# Reading a minibinder interface on a PIN domain protein

A tyrosine on a helix of the target, a PIN domain-containing protein from Candidatus Roizmanbacteria, lay against the first helix of a 91-residue minibinder. All structures and effects described here are model predictions, and none was tested experimentally.

Target sequence: MKKILIDTDILINYSHGYNKELVGLLERQENNKIQLYINPIITAEFLNDKKLKNKNQSINIEEFLSLFSTANVNKETGIIAGKLLRENQIPFLADAFIAATGLQFGLELYTNNRKHFKNIKELRLFTP

Starting binder: MKPIGESFLLAFMTFLRYPRVRRADREYLERVIEEVRENFAGDEEVLELLERIERFDEENADKELSDDEYEDAAELYRAYKEAVRRVRARQ

Predicted structure:
Amino acid sequence: MKKILIDTDILINYSHGYNKELVGLLERQENNKIQLYINPIITAEFLNDKKLKNKNQSINIEEFLSLFSTANVNKETGIIAGKLLRENQIPFLADAFIAATGLQFGLELYTNNRKHFKNIKELRLFTP
Amino acid sequence: MKPIGESFLLAFMTFLRYPRVRRADREYLERVIEEVRENFAGDEEVLELLERIERFDEENADKELSDDEYEDAAELYRAYKEAVRRVRARQ
């Protein structure tokens, strides 16, 4: 079973109508063919999107996020992220934690920012 | 019974304030609606609410929803979910 970490930009693009692939992934997950993940960094970044700040949407947005399994951030995640930053493999803390989550839990990362992650050799990038 | 297409309906109804940017999903919505009709054949409440969702989408396909219109859509979806839950509780 393929396990896919969904980066924040995919969720934002879907919410704005620009991503056409996520609906097919949701269907495959509903049929137990794949498993979709987010982590707490992705959740926080998505909820901070200014177009999603409508109060009436917050309950639905949290229910929407519950469609994804949460890969939790822990001490090991922090160690991996810190190594990526120290070795200049990725310049931003949030991206480092997203990459670290993919590495720690063996998840393929689905992102539109592939150039941010392409130099991390052990991290697999998902292509829909 | 497995809830076919419920992940899609949740995603669709959550982000439909800007329905013109969500128009690419219309073909998928039509397929999901057909599947729900088949799975809930004979349940008037579920089918009536599904029809209201379909009409809401058709009537608003090309416009950005006002806050009131979005709240109406959210209430409709909550009623739909509740009806489906009641049918499942009887099985």

That tyrosine, target Y14, belonged to a hydrophobic patch with F46, F64 and L67, met by binder L10, A11 and F15. Binder helix 2 ran past target V23 and E27, and helix 4 faced target Q57 and E63. Each variant was made from, and compared with, the best design so far, called the parent. All substitutions were in the binder.

## 1. Y28E

For the Y28E variant, predicted binding affinity improved. In helix 2, the tyrosine had packed against target V23 and hydrogen-bonded to E27. Glutamate kept the packing but brought a negative charge near E27, which would normally be unfavorable. Binder R17 gained contact with target Q57, yet the contacts offered no clear explanation. Y28E was carried forward.

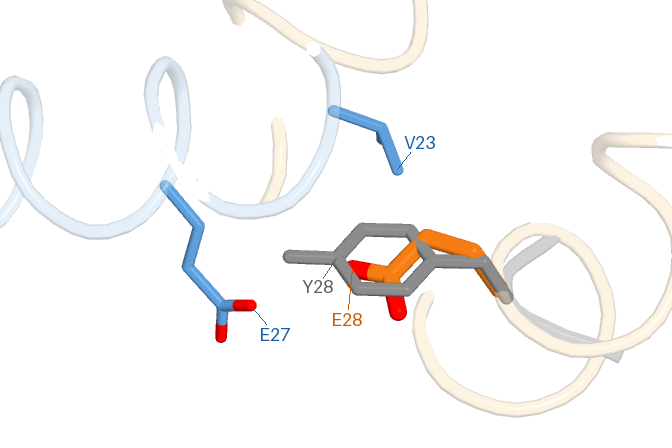
Y28E beside target V23 and E27, with the old side chain in gray, the new one in orange and target residues in blue. Each close-up shows one of several predicted models, with close polar atoms joined by dashes; only those that persist from model to model count as bonds in the text.

## 2. K81M

The next variant modeled was K81M, which appeared to leave binding about unchanged. The helix 4 lysine had formed a salt bridge with target E63, whereas neutral methionine made no lasting contact. Binder Y70 and R78 gained hydrogen bonds to target N60, perhaps offsetting this and other losses. The parent was kept.

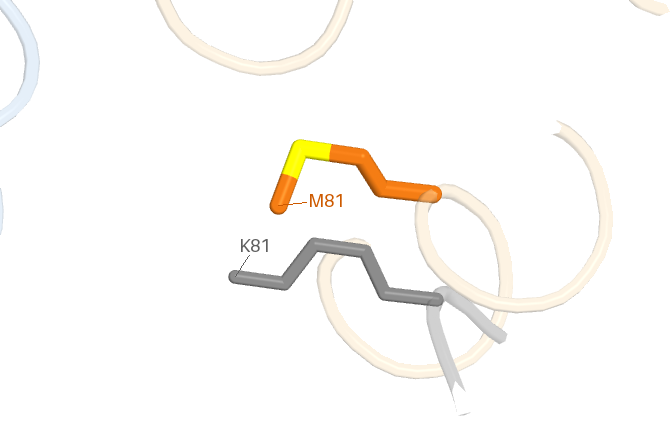
K81M, with the old binder superposed on the new pose and no target residue near enough to draw.

## 3. E6F/R17Q

Following E6F/R17Q, predicted affinity fell sharply, and the binder could no longer be placed reliably. In helix 1, the backbone of E6 had hydrogen-bonded to target E30, while loop residue R17 had packed against and hydrogen-bonded to target Q57. Both charges were removed together, so neither substitution could be blamed alone.

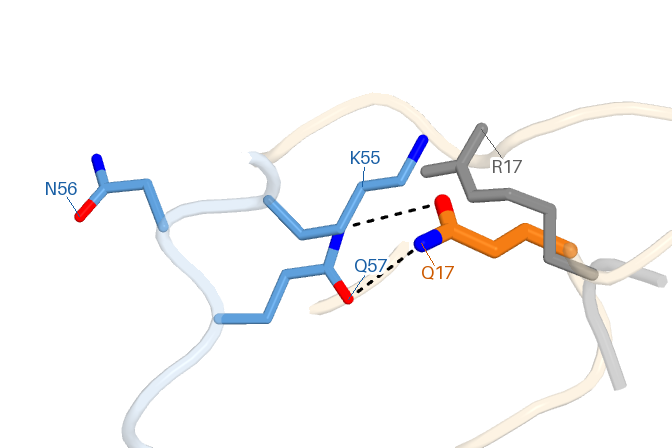
R17Q near target K55, N56 and Q57.

## 4. R20S

The R20S variant was predicted to engage the target about as strongly as the parent, which was retained. The helix 2 arginine had rested on target G17 and Y18, hydrogen-bonding to the latter. Serine bonded to the target H16 backbone instead, suggesting that a short polar side chain could stand in for a long one here.

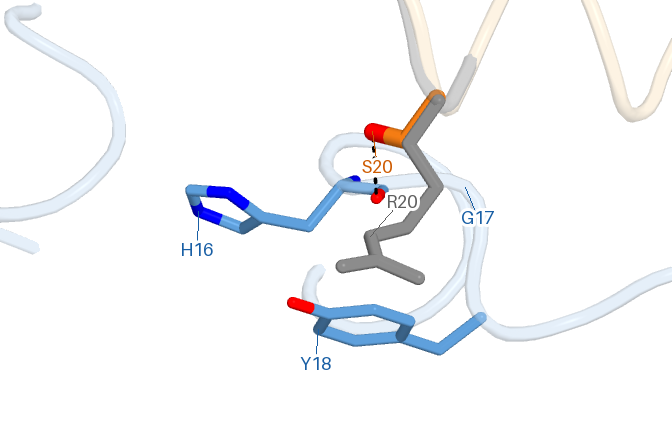
R20S beside target H16, G17 and Y18.

## 5. Y77G

Y77G versus the parent gave a large predicted advantage to the parent, and no dependable pose for the variant. Y77 had only grazed target N60, too little to explain the loss. Glycine removes the ring and is a poor helix former, so it may have destabilized binder helix 4.

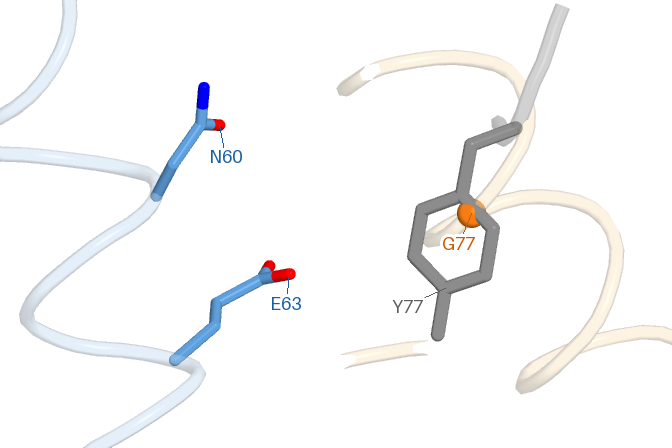
Y77G near target N60 and E63.

## 6. F15N

For F15N, computed affinity declined steeply, and the binding position became uncertain. From helix 1, the phenylalanine had nestled among target Y14, S15, F46, I61 and F64. Asparagine is smaller and polar, and probably could neither fill this largely hydrophobic pocket nor satisfy its own hydrogen bonds there.

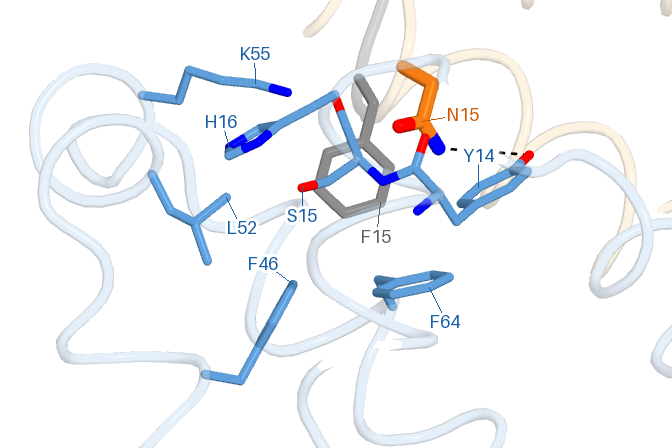
F15N among target residues including Y14, S15, F46 and F64.

## 7. R17Y

Modeling R17Y indicated that it impaired binding. The loop arginine's contacts with target Q57 gave way to tyrosine packing on N54. Farther off, binder D67 lost contact with target N56, and binder Y70 with target I59. A flexible, charged side chain may have suited this polar stretch better than a rigid ring.

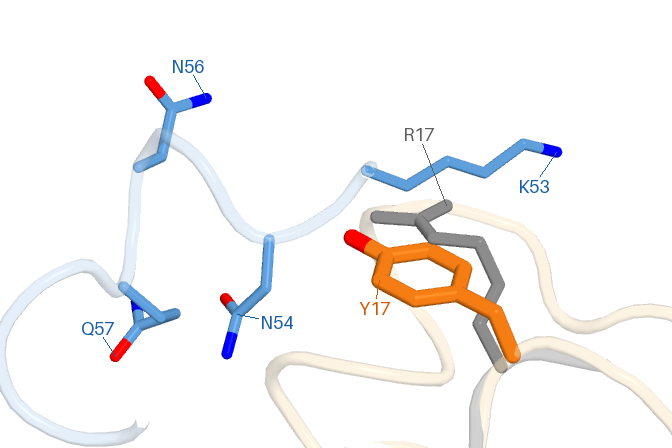
R17Y near target K53, N54, N56 and Q57.

## 8. R78Y

Following R78Y, predicted affinity was roughly maintained. The helix 4 arginine had only brushed target I59, whereas tyrosine packed against I59 and E63 and hydrogen-bonded to E63. However, binder T14, R17 and D67 lost packing against target N60, Q57 and N56, respectively. A locally richer interface brought no clear net gain, so the parent stayed.

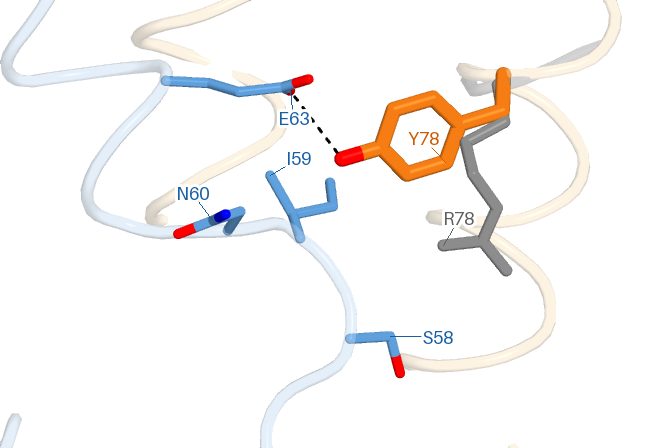
R78Y beside target I59, N60 and E63.

## 9. A74S

The A74S variant was modeled as engaging the target more strongly than the parent. In helix 4, alanine had packed against target I59. Serine added a hydroxyl with little extra bulk and hydrogen-bonded to target N60, a plausible source of the gain. Binder T14 also reached target F64, though some packing on N56 and Q57 was lost. The parent became Y28E/A74S.

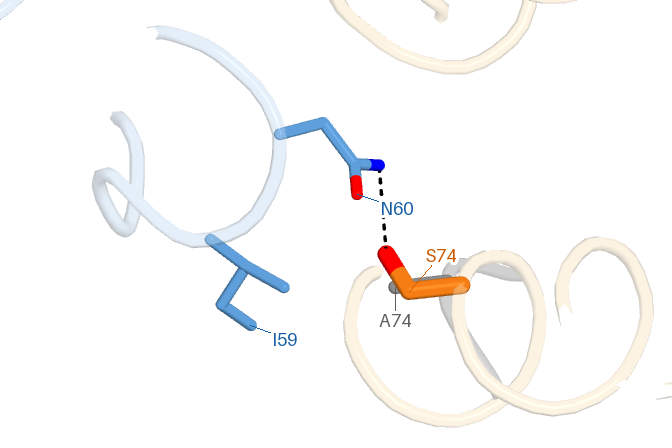
A74S beside target I59 and N60.

## 10. A11V/R31H

Between A11V/R31H and the parent, the prediction heavily favored the parent. In helix 1, valine touched target Y14 and F64 just as alanine had, but its branched side chain may have crowded them. In helix 2, histidine lost the salt bridge from R31 to target E27. Either or both could have been responsible.

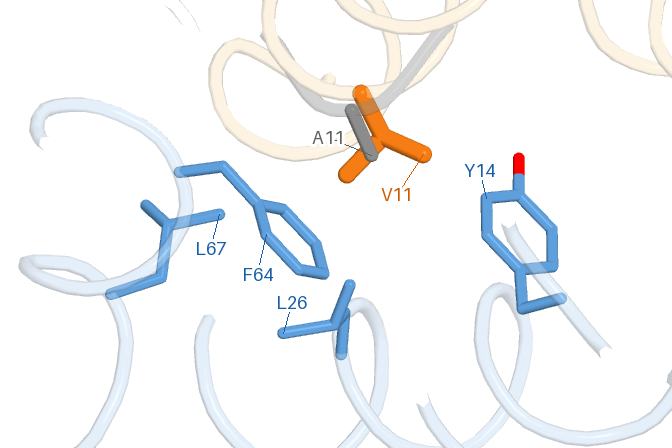
A11V among target Y14, L26, F64 and L67.

## 11. F8W/L10F

For F8W/L10F, predicted affinity dropped greatly, and no trustworthy pose emerged. F8 had lain against target V23, and L10 against E63, F64 and L67. Both substitutions kept helix 1 hydrophobic but enlarged it, suggesting too little room for at least one of them.

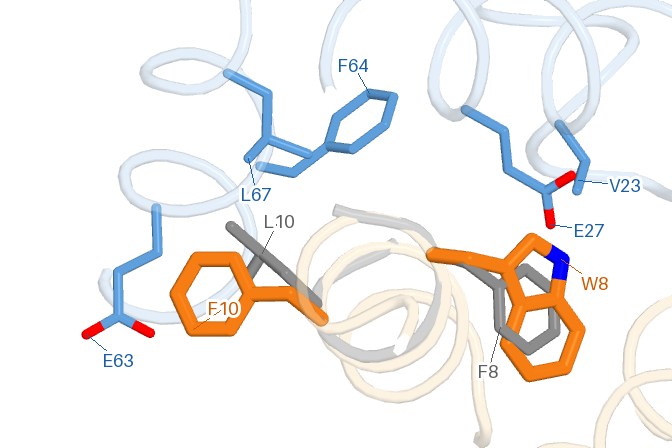
F8W and L10F near target V23, E27, E63, F64 and L67.

## 12. D25L

When D25L was modeled, it appeared to impair binding severely. The helix 2 aspartate had hydrogen-bonded to target Y14. Leucine packed against Y14 and V23, but its side chain could make no such bond. Although hydrogen bonds appeared elsewhere, nonpolar packing seemed a poor replacement for a polar group here.

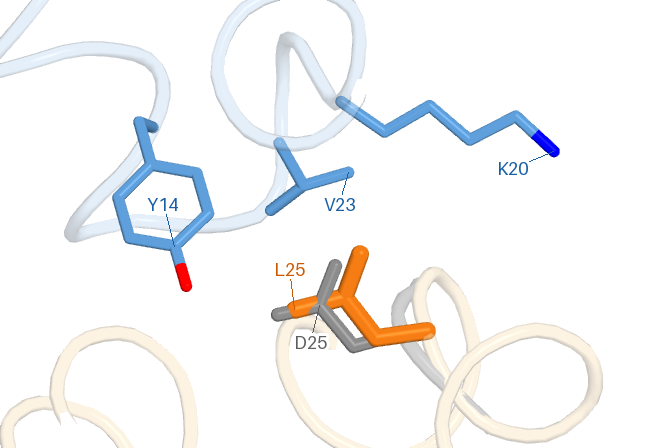
D25L beside target Y14, K20 and V23.

## 13. D25Y/E51D

After D25Y/E51D, computed affinity increased relative to the parent. Tyrosine packed against target Y14, G17, K20 and V23 and hydrogen-bonded to the backbone of Y14 and N19. Unlike leucine, it offered both a broad surface and a polar tip. Position 51, in helix 3, made no persistent target contact before or after. D25Y was thus the likelier cause, though it was not tested alone. Both substitutions joined the parent.

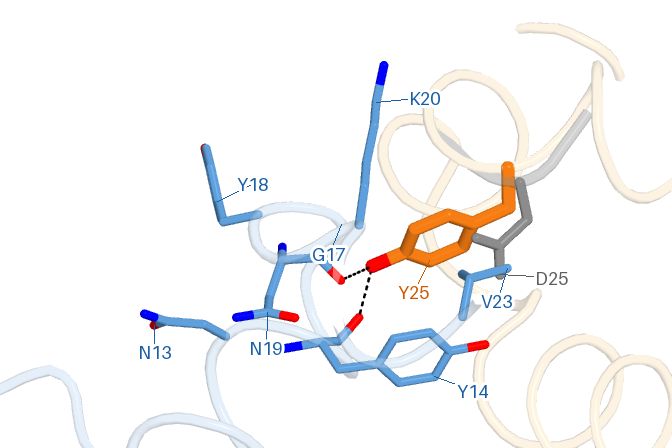
D25Y among target residues including Y14, G17, N19, K20 and V23.

## 14. E6D/E34R/E71D

The E6D/E34R/E71D variant was expected to bind more strongly than the parent. In helix 4, the shorter D71 kept its packing against target N56 and added a hydrogen bond to it. D6 retained both the backbone bond to target E30 and the like charge near it, while position 34 in helix 2 had no stable target contact either way. Binder F12 gained a hydrogen bond to target Y14, and binder T14 gained bonds to Q57 and N60, all involving backbone atoms. The credit could not be divided, and all three substitutions were carried forward.

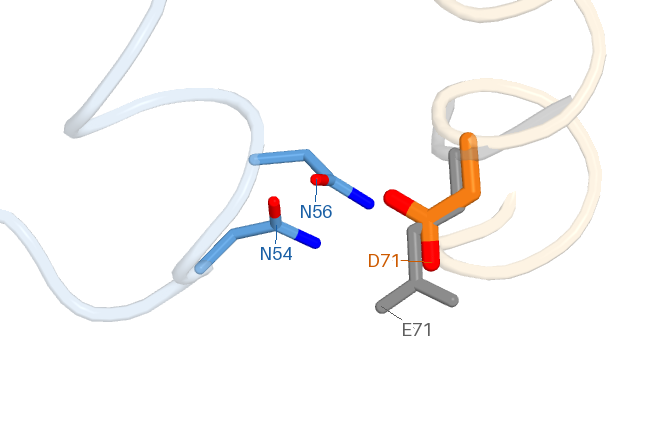
E71D beside target N54 and N56.

## 15. D6A

D6A versus the parent went to the parent in predicted binding. Alanine kept the backbone bond to target E30 and removed the like charge, but binder G5 and S7 each lost a hydrogen bond to E30. Acidic residues often stabilize the start of a helix, so aspartate may have helped to position this segment.

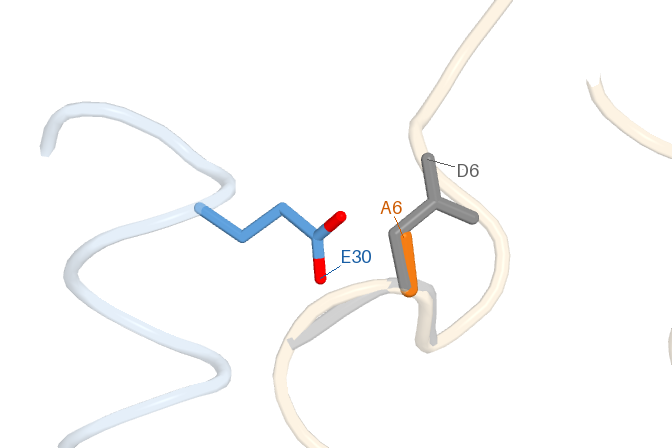
D6A beside target E30.

## 16. D6H

For D6H, modeled affinity declined. Histidine also kept the backbone bond to target E30, while binder S7 again lost a bond to it. That bond had disappeared without clear cost in variants 2 and 4, so it was an incomplete explanation. Still, both results at this position suggested that an acid was worth keeping.

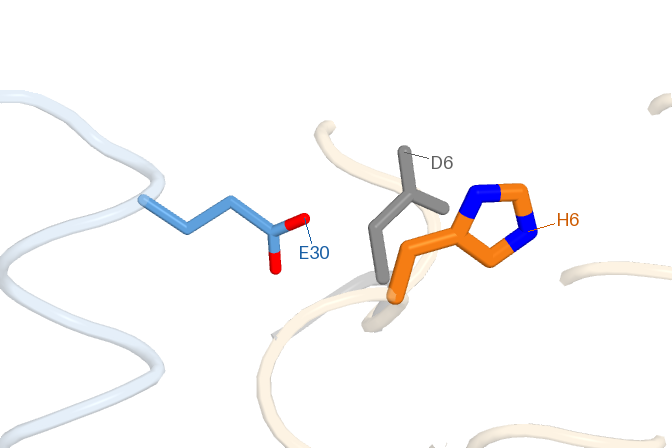
D6H beside target E30.

## What the target wants from a binder

The best design, variant 14, carried E6D/D25Y/Y28E/E34R/E51D/E71D/A74S. It had a confidently modeled interface and was predicted to bind far better than the starting binder.

Final binder: MKPIGDSFLLAFMTFLRYPRVRRAYREELERVIREVRENFAGDEEVLELLDRIERFDEENADKELSDDEYDDASELYRAYKEAVRRVRARQ

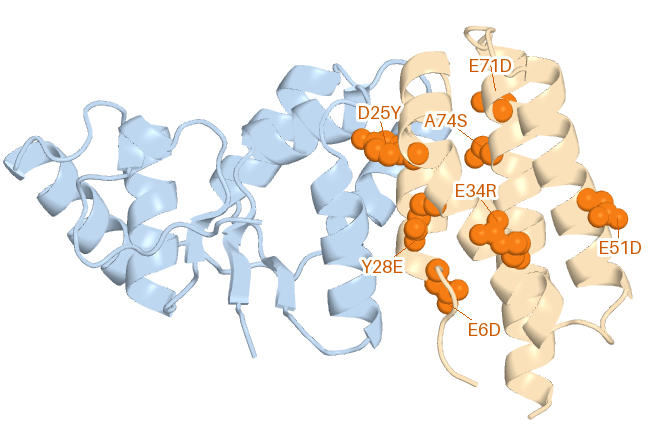
The final complex, with the target in pale blue, the binder in pale orange and side chains that differ from the start as orange spheres.

The predictions favored a closely fitted hydrophobic center on binder helix 1, with F15 in the pocket formed by target Y14, F46, I61 and F64, supported by F8, L10 and A11. They argued against asparagine at binder position 15. Extra bulk at 8, 10 and 11 also fared badly, though only in paired substitutions.

Around that center, the models favored well-placed polar groups. Binder position 25 suited a hydrogen-bonding side chain near target Y14, with tyrosine in the best design and leucine one to avoid. On helix 4, short polar residues served well, with S74 facing target N60 and, less certainly, D71 facing N56. Binder D6 and E28 were preferred despite nearby target acids, and R17 was preferred to tyrosine. Binder positions 20, 78 and 81 tolerated the substitutions tried, whereas glycine at 77 was strongly disfavored even though the tyrosine there had hardly met the target.